The target was a DUF2218 domain-containing protein from Rothia.

Target sequence: MTETPQENTAVPAENQPAENYPAAESLPVRQRAVVATDRPARYIKQLGSHMGRKLGTAELPDGIRLTFNRDGIFRGYGDLRETDGALVMEVRAESDEQAAHLADVLDRHLVRFGERDELTVNFEAVPAS

Starting antibody Fv, numbered sequentially along each chain: VH: QVQLVQSGAEVKKPGSSVKVSCKASGYTFRISVISWVRQAPGQGLEWMGRINPRIDITNYAQKFQGRVTITADKSTSTAYMELSSLRSEDTAVYYCARYEYSPSGQDSLVYWGQGTTVTVSS VL: QSVLTQPPSASGTPGQRVTISCSGSSSLIGGSYVNWYQQLPGTAPKLLIYDNNERHHGVPDRFSGSKSGTSASLAISGLQSEDEADYYCAAWDWSLKAGVFGGGIKLTVL

Here is the predicted structure of the unmutated complex.
């Protein structure tokens, strides 16, 4: 199956990587941060609303997927998921450098939004398998 | 109100070092990245490096790698830039500036210090 | 080292539309968002445009930014005498993890 890239300023398809972007599971590098908070859903909404002005967004059963895709350069995904007592952020990318970039973006934006909560964000590599 | 207040002007001899300070106020210091940008007389802006004070990670422009050290003291909300092995070409106004987030994830320099003039002459 | 190239100067008369350009490699401009800064004489730079085309708070809507391929542009419509300044494009080099400024362009309002 051959995917034809969108050539005319196409808005990225949310949660639909097969047409324009790689499937998330095909991206080899993963990093994850588990951020303790009593308001994970609120942060997901804030991050999604703010960053969705420039990035692709798609609903997940327990959160959202951000697609870092503006200006024709696909860089990866950032998934924001609600769990009991935590916000789980996971990035997936083609390389360690791209994954570190996405992790840094999510870290800085979350910490800025949650300035008064003194959130602890530690991204760690997720082993392949 | 975000403010960045820098240390005063310095006159230095070639071969010495200079350390410029940048005292931040009006925000939680550890959560924002501070950058250093210089401008030689009659010249353009030149990005030198940055520090994320929360995690002490720095990035330096290749031109300054090995001569510049950027640090932060969270207890005093102060960032520092030290440039060693000074030469006359290092004569410039040195600015600290704070990044602010953007929807794209690529931040921009919104808040700037007043600048510190460093003159290197014998 | 990554380079952003701007013409050294530009000019216009009050009321005109002026376009200021910035070019760079595909990895720098094509792979990054472009910011624009204004610097009045004797002052620190001021952010005008971020994320290619978004105006910073307080910036008049006669300033606009755009990007196409490896070129970015800042347009100023209804040119006013106080627009006389130096203008810098800026981007982030992701491979070098470093900021990059263009050489700057002096805009003269005649």
């Amino acid at each position: 199956m051959t995917e034809t890239p969108q050539e005319n300023t196409a808005v990225p398809a949310e949660n639909q990587p097969a047409e324009n972007y790689p499937a998330a599971e095909s991206l080899p590098v993963r990093q994850r941060a588990v951020v303790a908070t009593d308001r994970p859903a609120r942060y997901i909404k804030q991050l999604g609303s703010h960053m969705g002005r420039k990035l692709g967004t798609a609903e997940l059963p327990d959160g959202i997927r951000l697609t870092f895709n503006r200006d024709g350069i696909f860089r990866g995904y950032g998934d924001l998921r609600e769990t009991d007592g935590a916000l789980v952020m996971e990035v997936r990318a083609e390389s360690d450098e791209q994954a570190a970039h996405l992790a840094d973006v999510l870290d800085r934006h979350l910490v800025r939004f949650g300035e008064r909560d003194e959130l602890t964000v530690n991204f760690e590599a997720v082993p392949a398998s | 109100q975000v403010q960045l207040v820098q240390s005063g002007a310095e006159v230095k001899k070639p071969g010495s070092s200079v350390k410029v300070s940048c005292k931040a106020s009006g925000y939680t210091f550890r959560i924002s990245v501070i950058s250093w940008v210089r401008q030689a007389p009659g010249q353009g802006l030149e990005w030198m490096g940055r520090i994320n004070p929360r995690i002490d990670i720095t990035n330096y422009a290749q031109k300054f790698q090995g001569r510049v050290t950027i640090t932060a003291d969270k207890s005093t909300s102060t960032a520092y830039m030290e440039l060693s092995s000074l030469r006359s070409e290092d004569t410039a106004v040195y600015y600290c500036a704070r990044y602010e987030y953007s929807p794209s994830g690529q931040d921009s320099l919104v808040y700037w210090g007043q600048g510190t003039t460093v003159t290197v002459s014998s | 080292q990554s380079v952003l190239t701007q013409p050294p100067s530009a000019s216009g008369t009050p009321g005109q539309r002026v376009t200021i350009s910035c070019s760079g490699s595909s990895s720098l401009i094509g792979g990054s968002y472009v910011n624009w800064y204004q610097q009045l004489p004797g002052t620190a730079p001021k952010l005008l445009i971020y994320d290619n085309n978004e105006r910073h708070h307080g910036v008049p809507d006669r300033f606009s930014g755009s990007k196409s391929g490896t070129s970015a542009s800042l347009a100023i419509s209804g040119l006013q005498s106080e627009d006389e300044a130096d203008y810098y494009c800026a981007a982030w080099d992701w491979s070098l993890k470093a900021g990059v400024f263009g050489g700057g362009i002096k805009l003269t309002v005649l």

All structures and binding outcomes here were predicted by computation, and none was measured.

With heavy-chain R54M included, the binder was predicted to fall far below the starting design, which remained the running best. In CDR-H2, R54 had formed a salt bridge with target D107 and rested against target V111. Methionine offered a long nonpolar side chain without the charge, so the missing salt bridge was a plausible cause, although the variant could not be placed reliably on the target.

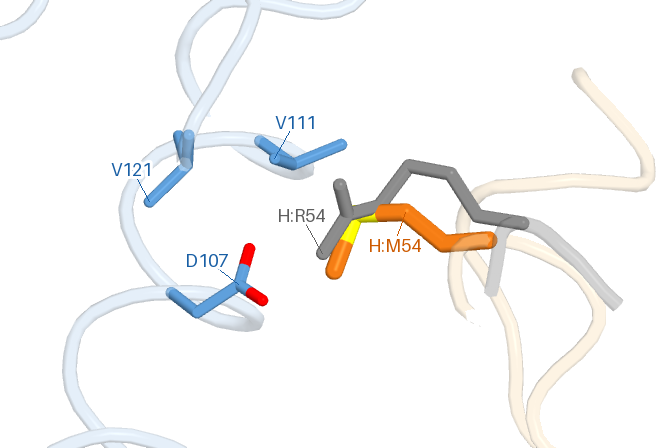
Heavy-chain R54M laid onto the earlier pose, with the old side chain in gray, the new one in orange and target D107, V111 and V121 in blue. The close-ups each come from a single predicted structure, whose polar contacts are dashed; the text counts only contacts that most of the models share.

Against the target, light-chain E54W made for a far worse predicted binder and was dropped. This CDR-L2 glutamate had formed salt bridges with target R53 and K54 while also lying against K54. No dependable pose emerged for the variant. Tryptophan gave up the charge pairing, and its bulky double ring may have fitted too poorly beside this helix to compensate.

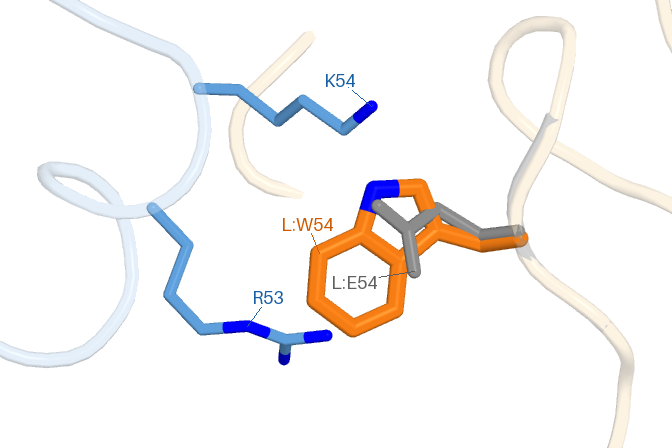
Light-chain E54W laid onto the earlier pose, beside target R53 and K54.

Introduced into this binder, heavy-chain Y101K was a setback for predicted binding. The CDR-H3 tyrosine had nestled against target H50, H109, R112 and F113. The lysine's contacts were uncertain, but a positive charge probably suited this patch of rings and arginine less well than a neutral side chain did. The running best stayed as it was.

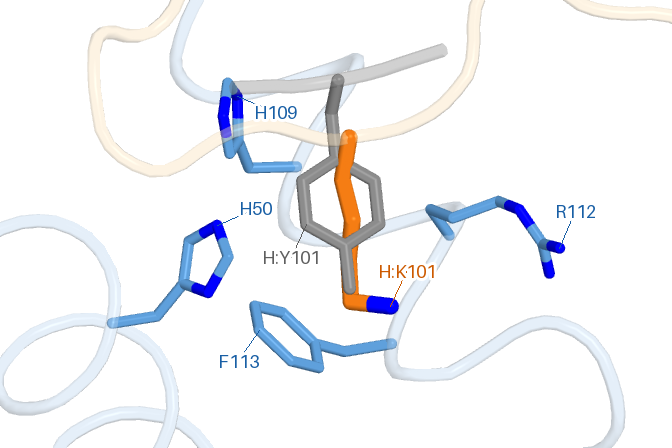
Heavy-chain Y101K with target H50, H109, R112 and F113.

In the heavy-chain G105D variant, the binder's modelled hold on the target was weaker, and glycine was kept. G105 in CDR-H3 had only grazed target M51, V105, R108 and H109. The variant gave no trustworthy pose, so the cause remained open. Aspartate may have crowded a narrow space, or the loop may have needed a backbone shape that glycine adopts more easily.

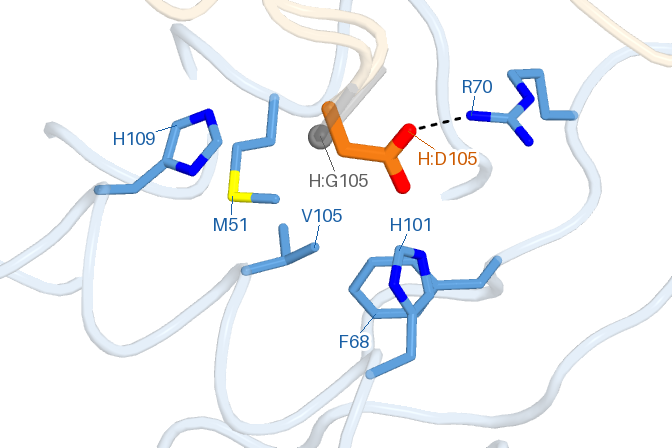
Heavy-chain G105D among target M51, F68, R70, H101, V105 and H109.

When heavy-chain S102E was introduced, binding was predicted to weaken, and the substitution was set aside. S102 in CDR-H3 had been linked to target H109 by a backbone hydrogen bond. Such a bond can survive a change of side chain, but the longer, charged glutamate may have displaced the loop. The modelled complex was too uncertain to confirm this.

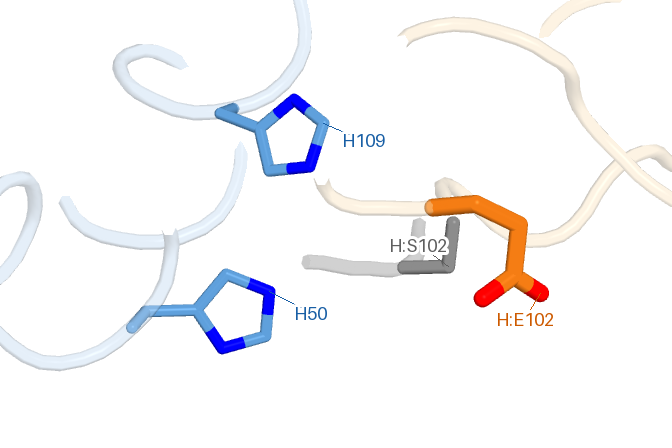
Heavy-chain S102E near target H50 and H109.

With heavy-chain Y101W included, the binder was expected to track the running best closely. Tryptophan lay against target H50, H109, R112 and F113, just as tyrosine had. The site evidently had room for a larger neutral ring, but the added surface reached no new partner. The substitution was not carried forward.

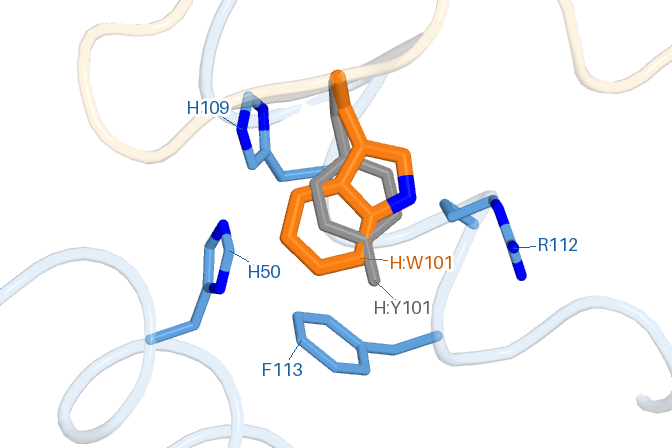
Heavy-chain Y101W with target H50, H109, R112 and F113.

Heavy-chain S104A made for a worse binder in the predictions and was not kept. The CDR-H3 serine had leaned on target K54, whereas the alanine variant could not be positioned with confidence. Only a hydroxyl group had been removed, which suggested that it helped the local fit or the loop's shape, although no hydrogen bond from it to the target had been seen.

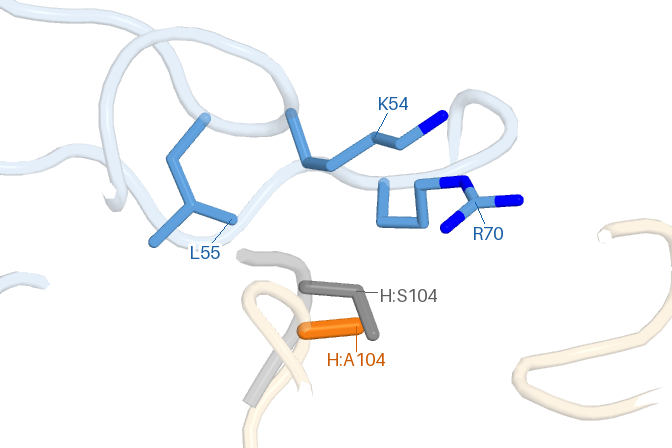
Heavy-chain S104A near target K54, L55 and R70.

Introduced into this binder, heavy-chain Y101L was an improvement for predicted binding and gave the new running best. Where tyrosine had touched target H50, H109, R112 and F113, leucine settled against target R108 and H109. Elsewhere, the backbone hydrogen bond between heavy-chain T28 and target E115 was lost. With lysine worse and tryptophan level, the position seemed to favor a hydrophobic side chain, and the more compact leucine perhaps let CDR-H3 sit better along the helix.

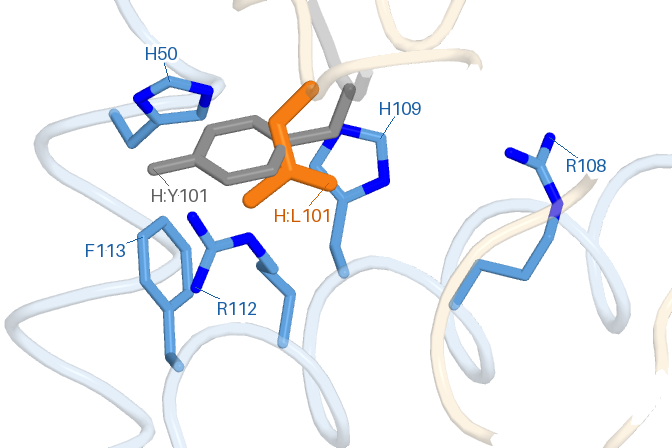
Heavy-chain Y101L with target H50, R108, H109, R112 and F113.

In the light-chain S95N variant, the computed hold on the target was essentially unchanged. Serine in CDR-L3 had only brushed target E97, and asparagine did the same. Exchanging small polar residues at the rim of the interface apparently mattered little, and serine stayed.

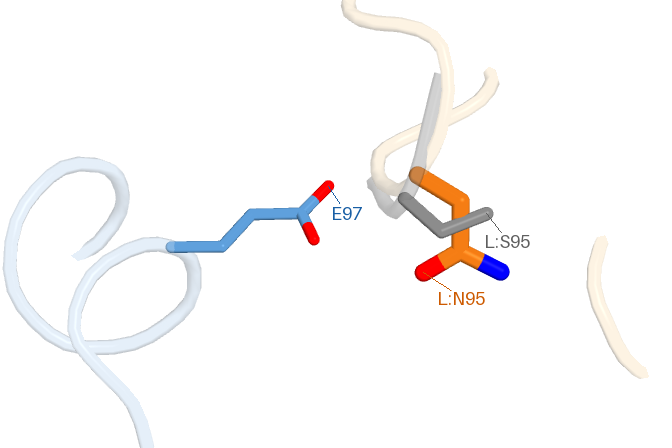
Light-chain S95N beside target E97.

When light-chain G30R was introduced, predicted binding improved, and the substitution joined heavy-chain Y101L in the running best. The CDR-L1 glycine had made only glancing contact with target R70 and I73. Arginine reached target D71, lying against it and hydrogen bonding to its backbone. A long, positive side chain plausibly suited this acidic loop residue. Light-chain N52 lost its own hydrogen bond to D71, while heavy-chain R50 was no longer close to target R108, which may have eased a repulsion.

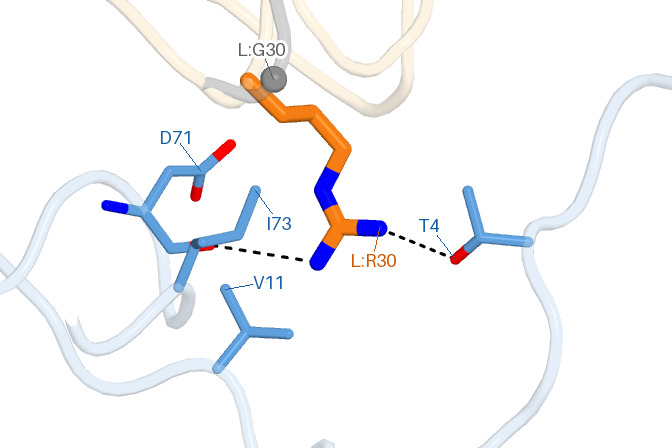
Light-chain G30R, with the old binder laid onto the new pose, near target D71 and I73.

With light-chain S26D included, the binder was predicted to stay level with the running best. S26 in CDR-L1 had no consistent contact with the target, and aspartate only skimmed target I73. The added charge found no steady partner, which probably explained the lack of effect. It was not adopted.

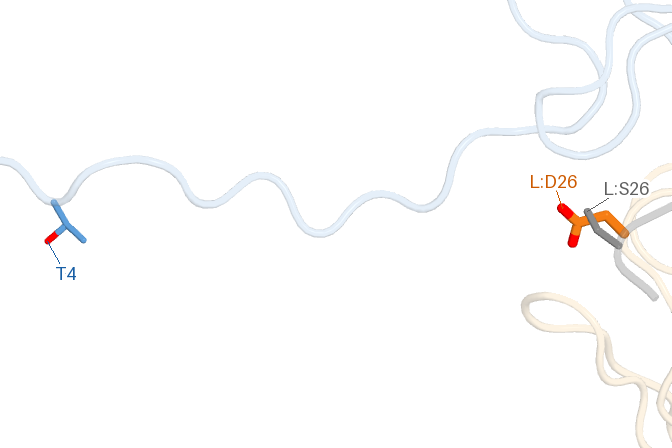
Light-chain S26D shown with target T4.

Against the target, heavy-chain E100Y made for a far worse predicted binder, and glutamate was retained. E100 in CDR-H3 had formed a salt bridge with target R112, whereas tyrosine made no lasting contact. Heavy-chain R50 also came back near the like-charged target R108. Because heavy-chain R98 lay close to R112 as well, the glutamate may have both held the target arginine and offset the positive charge around it.

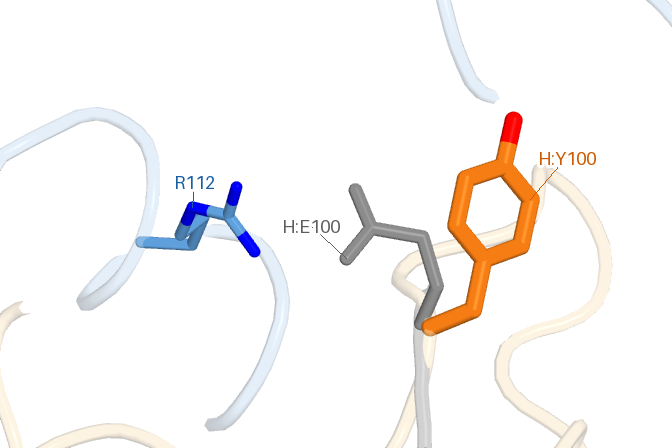
Heavy-chain E100Y beside target R112.

Introduced into this binder, light-chain Y33H was a setback for computed binding and was discarded. Both tyrosine and histidine at this CDR-L1 position rested on target R70. Light-chain W94 gained a backbone hydrogen bond to target H101 and contact with target V105, but heavy-chain R50 again approached target R108. These mixed changes did not clearly explain the result, though the smaller ring may have covered R70 less well.

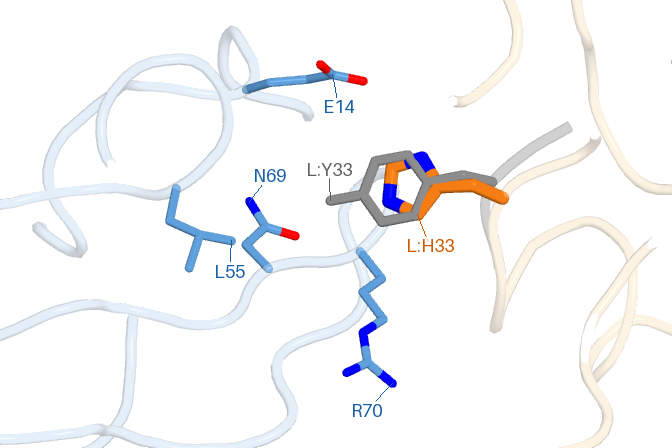
Light-chain Y33H near target L55, N69 and R70.

In the heavy-chain I31Y variant, the predicted hold on the target was about the same. The CDR-H1 isoleucine had sat against target V111, R112 and E115. Tyrosine kept V111 and E115 but lost R112, and heavy-chain T28 no longer pressed against E115. The larger side chain seemed to be tolerated without improving the fit, so isoleucine remained.

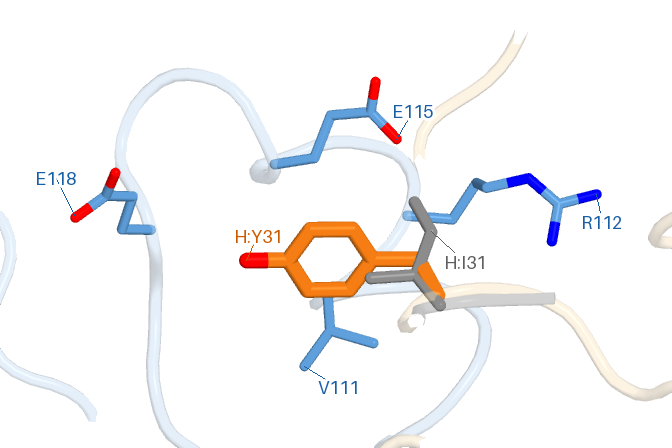
Heavy-chain I31Y with target V111, R112, E115 and E118.

When light-chain E54F was introduced, binding was predicted to improve, and the variant became the running best. In the preceding design, the glutamate had touched target K54 and formed a salt bridge with it, but no longer paired with target R53. Phenylalanine lay against both R53 and K54. Arginine and lysine have long nonpolar stems, and a flat ring across them may have more than repaid the lost charge. Tryptophan had fared far worse here, perhaps because of its bulk, but it had been tested in the starting design, so ring size was not the only difference.

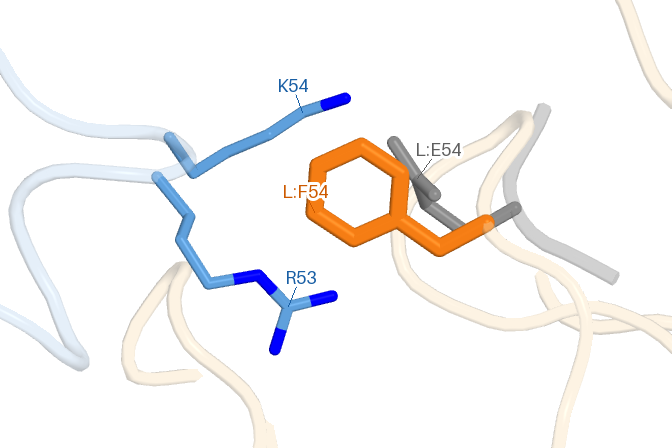
Light-chain E54F beside target R53 and K54.

With heavy-chain I55Y included, the binder was expected to perform much like the running best. Isoleucine in CDR-H2 had made no stable contact with the target, while tyrosine lay against target D107 and hydrogen bonded to it. The contacts did not explain why this brought no gain, though the cost of stripping water from the polar groups may have cancelled the benefit. The substitution was left out.

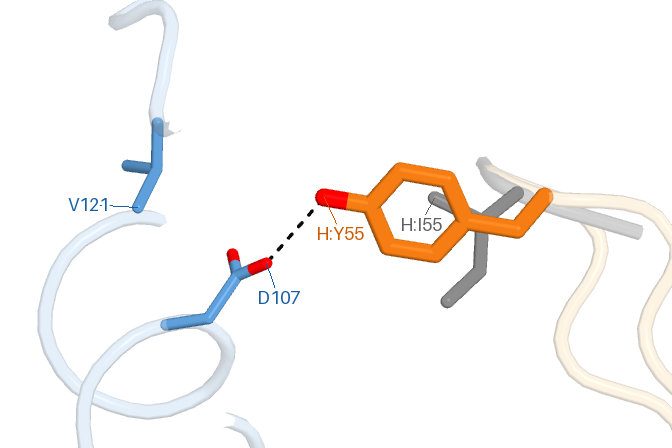
Heavy-chain I55Y near target D107 and V121.

The best design overall carried heavy-chain Y101L and light-chain G30R/E54F. It was predicted to bind far better than the starting design, and its interface was modelled with confidence.

Final sequence: VH: QVQLVQSGAEVKKPGSSVKVSCKASGYTFRISVISWVRQAPGQGLEWMGRINPRIDITNYAQKFQGRVTITADKSTSTAYMELSSLRSEDTAVYYCARYELSPSGQDSLVYWGQGTTVTVSS VL: QSVLTQPPSASGTPGQRVTISCSGSSSLIRGSYVNWYQQLPGTAPKLLIYDNNFRHHGVPDRFSGSKSGTSASLAISGLQSEDEADYYCAAWDWSLKAGVFGGGIKLTVL

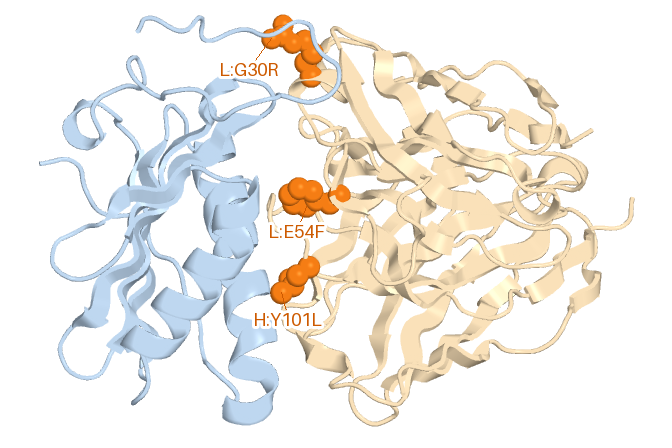
The whole final complex, with the target in pale blue, the binder in pale orange and the side chains that differ from the start as orange spheres.

The predictions favored a heavy chain that matched the charges of the target helix spanning D107 to E115. Heavy-chain R54 paired with target D107 and heavy-chain E100 with target R112, and the uncharged replacement tried at each was very costly. Heavy-chain D107 also paired with target R108, though it was never varied. In CDR-H3, the preferred residues were a compact hydrophobic leucine at 101 and the small S102, S104 and G105.

On the light chain, the predictions favored arginine at 30 to reach target D71, with which it formed a salt bridge in the final model. They also preferred tyrosine over histidine at 33, against target R70, and phenylalanine at 54, across target R53 and K54. The substitutions tried at light-chain 26 and 95 and heavy-chain 31 and 55 made little difference. Besides breaking the tested heavy-chain salt bridges, the changes predicted to hurt were lysine at heavy-chain 101, acidic side chains at heavy-chain 102 or 105, loss of the hydroxyl at heavy-chain 104 and, at least in the starting design, tryptophan at light-chain 54.